# Mutating a nanobody against NifZ

The target is the nitrogen fixation protein NifZ: MAYRVGDRVRAAQALGNGDRRIPQGRAGRVLRVDEGLFRTTYAVEFAAGLLDDSAILTDLSEENLEPGDGW

The starting nanobody, numbered sequentially along the chain: QVQLVESGGGLVQPGGSLRLSCAASGFGDNILTRGWYRQAPGKQRELVARFNIVGGEVYADSVKGRFTISGDNAKNTVYLQMNSLKPEDTAVYYCNARVPSSSSSGDAERYWGQGTQVTVSS

This is the structural model for those sequences.
Amino acid sequence: MAYRVGDRVRAAQALGNGDRRIPQGRAGRVLRVDEGLFRTTYAVEFAAGLLDDSAILTDLSEENLEPGDGW
Amino acid sequence: QVQLVESGGGLVQPGGSLRLSCAASGFGDNILTRGWYRQAPGKQRELVARFNIVGGEVYADSVKGRFTISGDNAKNTVYLQMNSLKPEDTAVYYCNARVPSSSSSGDAERYWGQGTQVTVSS
Repeated sequence: MAYRVGDRVRAAQALGNGDRRIPQGRAGRVLRVDEGLFRTTYAVEFAAGLLDDSAILTDLSEENLEPGDGW
Repeated sequence: QVQLVESGGGLVQPGGSLRLSCAASGFGDNILTRGWYRQAPGKQRELVARFNIVGGEVYADSVKGRFTISGDNAKNTVYLQMNSLKPEDTAVYYCNARVPSSSSSGDAERYWGQGTQVTVSS
């Protein structure tokens, strides 16, 4: 398990689907870790931009994230 | 069937207090954030307060120091304590919950309650 609940992370690349896009490097916080039969997935709340609504992307893989640096 | 039910709205004088409640049912352990939004006539819906399951809280600047969001996990209920109410706080207040998306890498889904009217007037 590469990340734990509460970990500070960043988007390792642009993330999201057609509904919401998070740019590479956006800071986030791991809200939940789901241990599946074949893989571990993550729910991450990313910092809001100028809008007041943060993005919470779910079903992310370990490769979608990188450790947060100094934030 | 998922449901969010608000209560506690009403008419109050400036300087007064109200406590809003929002009971959630049908979500199991899936709620990632809970919060309160409000919408005044002619304005867009705006965030009032929210918190996530790892302790992060956000308040609108206009309510900081006056409003407090809290939760009771045993009752699956979130509260908004509103103190020092002003006429500018007059709005319909909506409970919100965010849950995992069914889509890979999708943004968490939003569910809304029916809204409860808060009116602050002399």

The structures and effects on binding described here are a prediction model's estimates, plausible perhaps, but never measured.

## L32T

Binder L32, in CDR1, rests against target R32. With threonine in its place, predicted affinity falls sharply, and the model cannot place the nanobody reliably. The shorter, more polar side chain may supply too little hydrophobic surface.

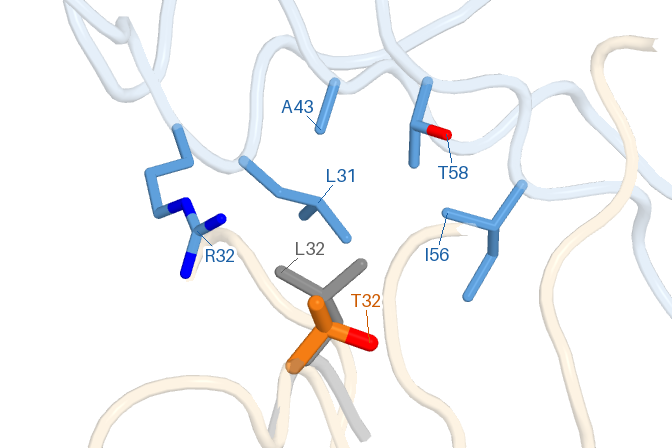
L32T overlaid on the earlier pose near target L31, R32 and I56, with the old side chain gray, the new one orange and target residues blue. These views use one predicted model apiece and draw its polar contacts as dashes; the discussion ignores those that don't recur across predictions.

## L32F + S103V

Phenylalanine replaces the same leucine, while valine replaces CDR3 S103, which only grazes target N17, T58 and D59. Predicted affinity falls steeply, and the docking becomes uncertain. A rigid ring may fit poorly at position 32, though the valine could also be responsible.

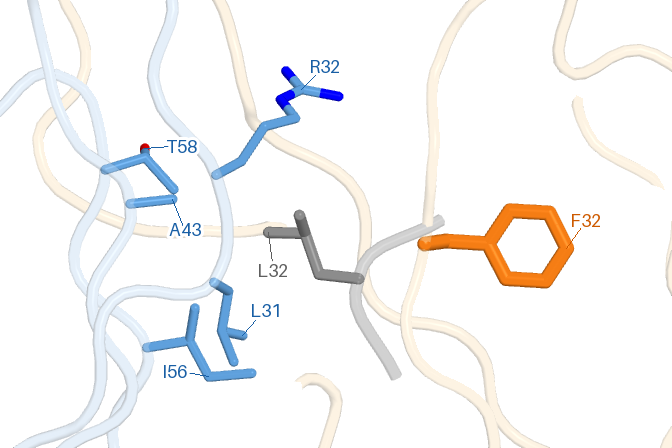
L32F overlaid on the earlier pose near target L31, R32 and I56.

## R98E

R98 in CDR3 hydrogen-bonds to the backbone of target S54 and lies against target I56. Reversing its charge brings a large fall in predicted affinity.

The glutamate keeps the I56 contact and forms a salt bridge with target R20, and binder L32 gains packing. However, binder P100 and S105 lose their hold on target T58, and binder S104 loses its bond to target D59. The new ion pair apparently does not repay the disturbance along CDR3.

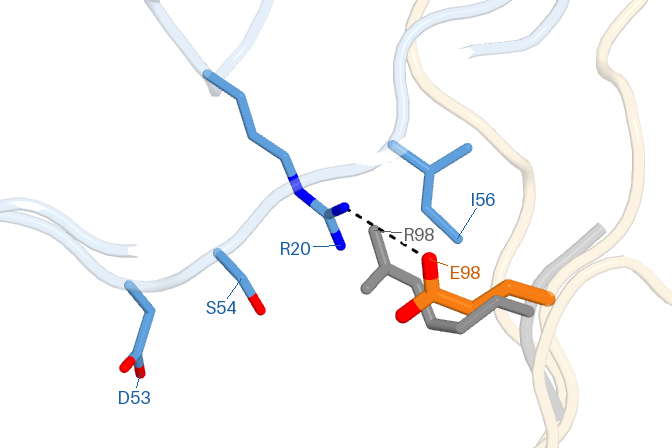
R98E with target R20, D53, S54 and I56.

## V54Y + G106I

CDR2 V54 touches target R29 and L31, while CDR3 G106 makes a backbone hydrogen bond with the main chain of target T58. Enlarging both makes predicted affinity fall a long way, leaving no dependable pose. Isoleucine may hinder a backbone conformation open to glycine, or tyrosine may crowd its neighbors.

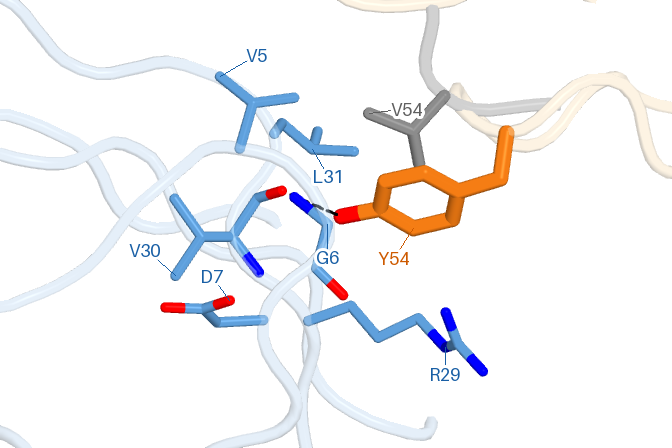
V54Y with target G6, R29, V30 and L31.

## N52H

N52 in CDR2 both contacts target L31 and hydrogen-bonds to target E45. Predicted affinity falls heavily with histidine, and the binding geometry is unresolved. Histidine can also donate a hydrogen bond, but its ring probably cannot reproduce the fit of the compact amide.

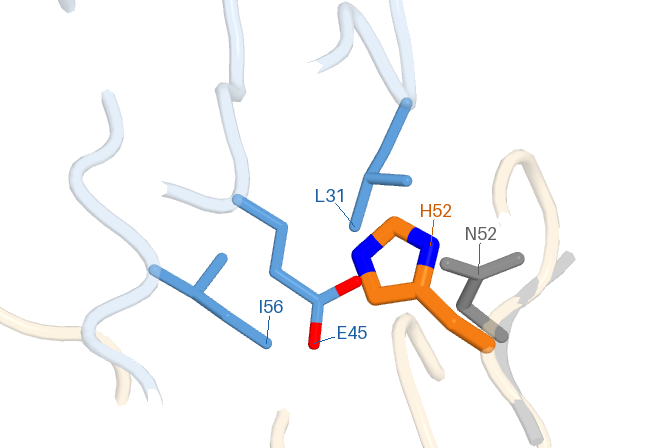
N52H overlaid on the earlier pose near target L31, E45 and I56.

## I53V + V54H

These adjacent CDR2 residues both lean on target L31, and V54 also reaches target R29. The variant's predicted affinity falls far below the incumbent's, with no trustworthy docking. Trimming one side chain and making the other polar could weaken the hydrophobic cover over L31.

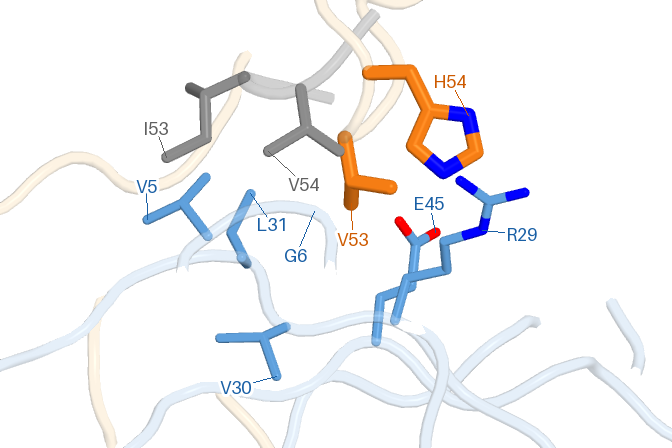
I53V + V54H with target R29, V30, L31 and E45.

## L32W + S104T

Tryptophan replaces the leucine beside target R32, and threonine replaces CDR3 S104, which hydrogen-bonds to target D59. A steep fall in predicted affinity follows, and the model settles on no clear arrangement. Excess bulk at position 32 is plausible, but the threonine's part cannot be separated out.

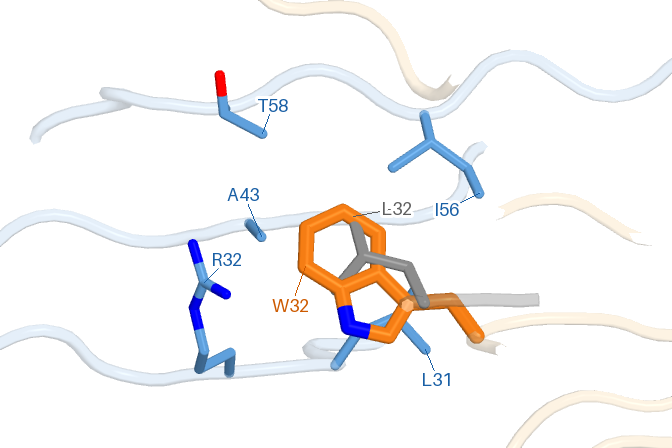
L32W with target L31, R32, A43 and I56.

## L32M

Methionine is close in size to the leucine that touches target R32, but unbranched. Predicted affinity falls sharply.

M32 lies against target L31 and I56 instead of R32, and binder R50 loses its hydrogen bond to target S54. Hydrophobicity alone seems insufficient here, which suggests that leucine's shape matters.

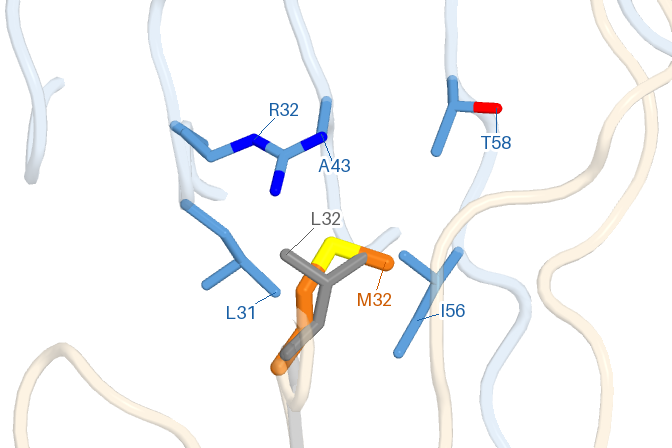
L32M with target L31, R32 and I56.

## R50K

R50 in CDR2 forms a salt bridge with target E45 and hydrogen-bonds to target S54 and the backbone of target D52. Although lysine preserves the charge, predicted affinity falls greatly and the pose becomes unreliable. Arginine's broad guanidinium group can engage several partners at once, which a shorter lysine probably cannot manage here.

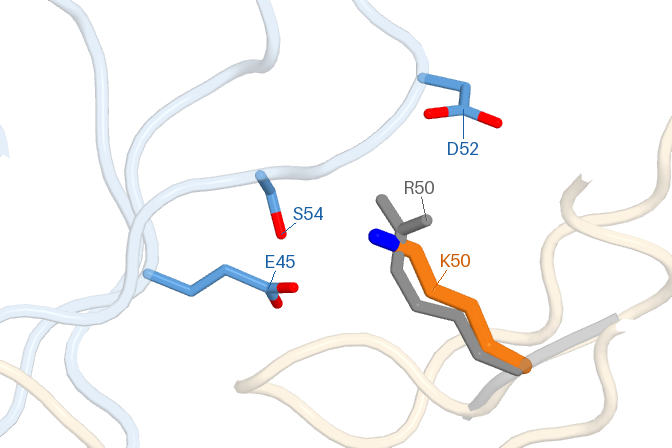
R50K overlaid on the earlier pose near target E45, D52 and S54.

## S105M

CDR3 S105 holds target T58 through a hydrogen bond between their backbones. With methionine, predicted affinity rises, and this variant becomes the incumbent.

The backbone bond survives, while the new side chain reaches target L15, G16 and L60. Binder S104 also gains a backbone hydrogen bond to target N17. The likely benefit comes from covering a nonpolar patch that serine leaves unused.

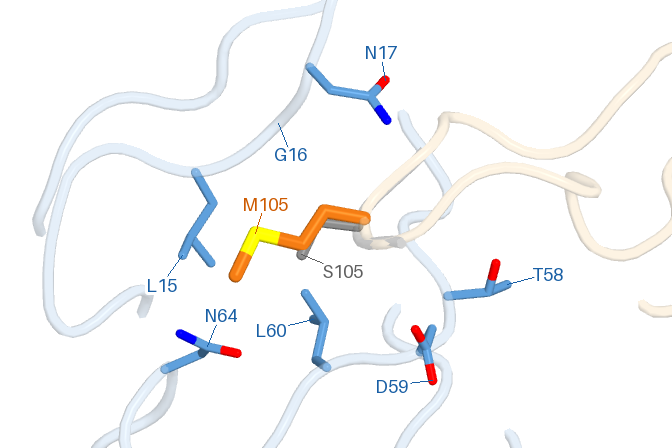
S105M with target L15, G16, N17, T58 and L60.

## D29Y + T33K

In CDR1 of the S105M incumbent, D29 only brushes target R32, and T33 sits against target I56. Predicted affinity falls when both are replaced.

Y29 remains peripheral. K33 keeps the I56 contact and forms a salt bridge with target E45, but binder R50 and N52 both lose their bonds to that glutamate, and N52 leaves target L31. The lysine appears to displace established partners, a cost that new contact between binder I53 and target R29 does not offset.

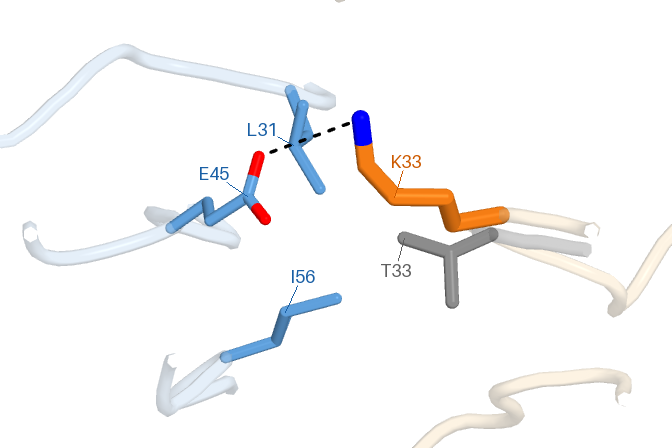
T33K with target L31, E45 and I56.

## M105G + R110N

Binder M105 covers target L15, G16 and L60 and bonds to the T58 backbone. Binder R110 pairs with target D53, though it also lies near the like-charged target R20. Together the mutations make predicted affinity fall.

G105 gives up the packing and bonds to the backbone of target N17 instead, while N110 has no lasting partner. Losing the hydrophobic contact, the salt bridge or both could explain the result.

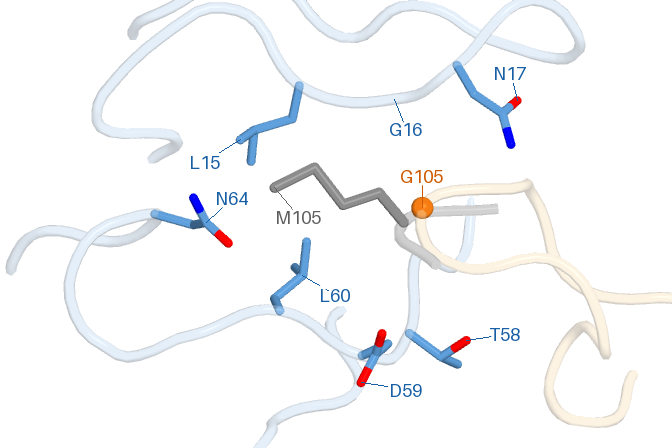
M105G with target L15, G16, N17, T58 and L60.

## V54T + S104G

Binder V54 contacts target R29 and L31, and binder S104 hydrogen-bonds to target N17 and D59. This pair produces a fall in predicted affinity.

T54 retains only L31, and G104 keeps the backbone bond to N17 but loses D59. Each mutation sheds an interaction, so either may contribute.

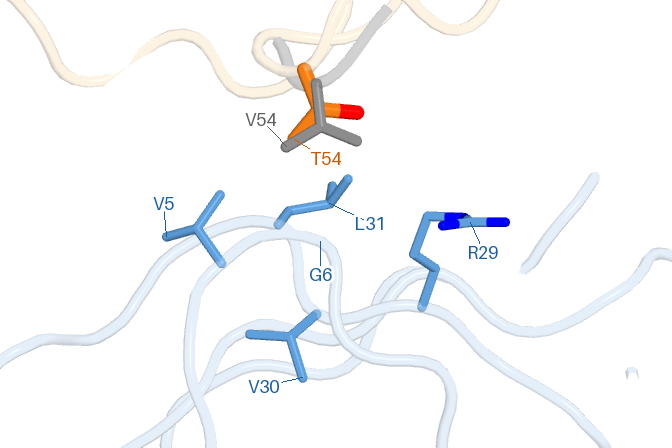
V54T with target G6, R29 and L31.

## L32K

In the incumbent, binder L32 rests on target I56. Lysine makes predicted affinity fall drastically, and no convincing complex emerges. A positive charge is probably unwelcome beside this hydrophobic residue and the nearby target R32.

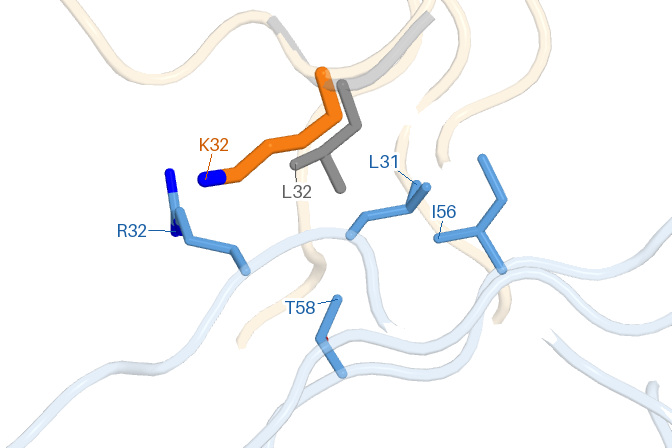
L32K overlaid on the earlier pose near target L31, R32 and I56.

## S102N + D107E

Within CDR3, S102 has no persistent target contact. D107 lies against target R20 and A55, forms a salt bridge with R20 and hydrogen-bonds to the backbone of target I56. Predicted affinity rises, and both mutations join S105M in the new incumbent.

N102 still has no stable partner. E107 keeps its packing and salt bridge with R20 but loses the other contacts, and binder S104 releases target D59. Meanwhile, binder R98 gains a salt bridge with target E45 and a further hydrogen bond to target S54. The longer acid may let the loop settle more favorably, although neither mutation is tested alone.

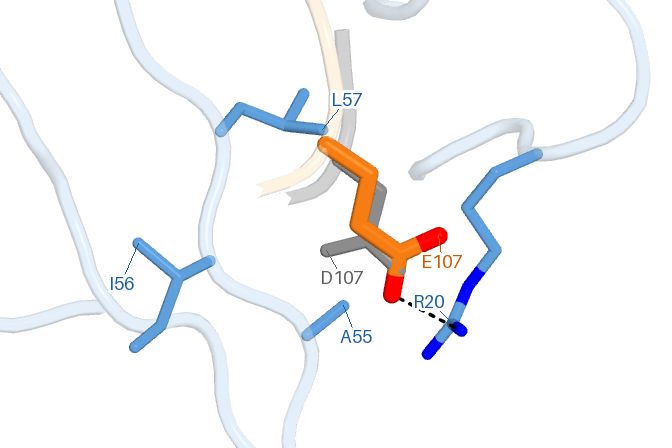
D107E with target R20, A55 and I56.

## R50F + R110Q

Binder R50 now forms salt bridges with target E45 and D53 and hydrogen-bonds to target S54, while binder R110 also pairs with D53. Replacing both leads to a large fall in predicted affinity and an ill-defined pose. Removing these positive charges presumably leaves the target's acidic patch poorly matched.

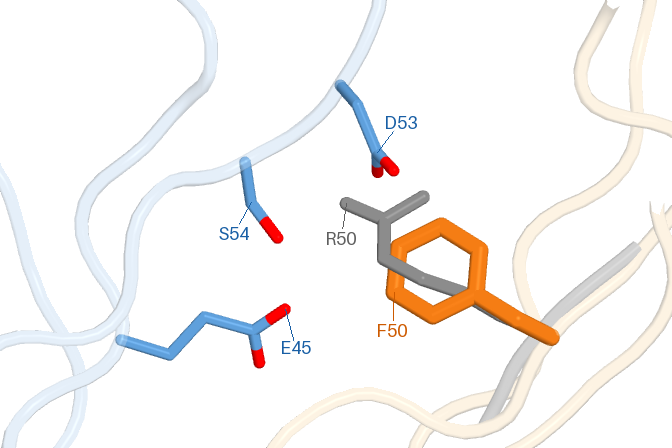
R50F overlaid on the earlier pose near target E45, D53 and S54.

## L32E + S101I

Binder L32 here nestles among target L31, R32 and I56, and CDR3 S101 makes a backbone hydrogen bond to target T58. Predicted affinity falls markedly, without a credible docking. Glutamate could in principle pair with R32, but would bring charge against hydrophobic neighbors. The isoleucine may separately disturb CDR3.

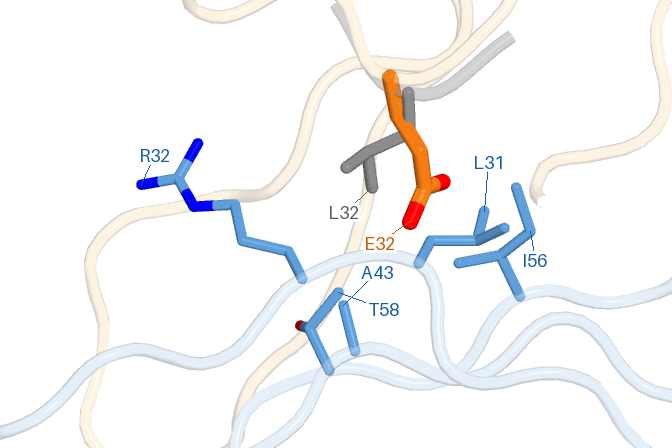
L32E overlaid on the earlier pose near target L31, R32 and I56.

## The resulting design

The best design carries S102N + S105M + D107E. Its predicted affinity is far above that of the starting nanobody, and its interface is modelled with moderate confidence.

Its sequence is: QVQLVESGGGLVQPGGSLRLSCAASGFGDNILTRGWYRQAPGKQRELVARFNIVGGEVYADSVKGRFTISGDNAKNTVYLQMNSLKPEDTAVYYCNARVPSNSSMGEAERYWGQGTQVTVSS

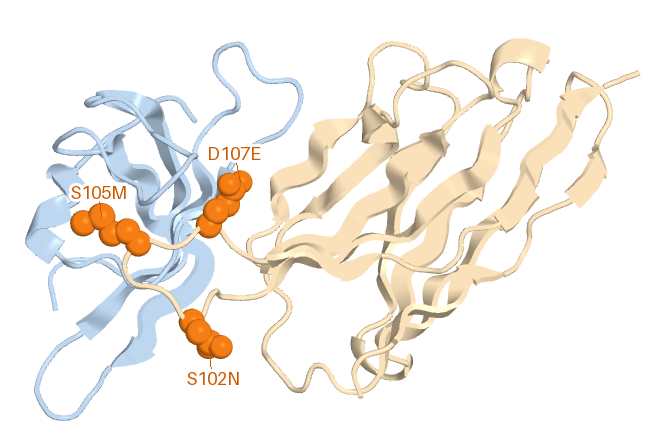
The final complex, with the target pale blue, the binder pale orange and the side chains that differ from the start as orange spheres.

## What NifZ asks of a binder

The predictions favor closely fitted aliphatic side chains over target L31 and I56. Binder position 32 prefers leucine to every alternative tried. I53 and V54 complete the cover over L31, though the evidence for them comes only from paired mutations.

Around target E45, D53 and S54, the predictions favor arginines at binder positions 50 and 98 and a compact hydrogen-bonding asparagine at 52. Binder R110 and framework Y37 add contacts with D53.

Along CDR3, the favored arrangement keeps the backbone bonds from binder 105 and 106 to target T58 and from binder 108 to target I56. It places a flexible hydrophobic residue, methionine, at 105 beside target G16 and L60, and an acid at 107 opposite target R20.

The predictions argue against charge or a change of shape at binder position 32, against lysine as a stand-in for R50, and against new salt bridges that come at the expense of existing interactions.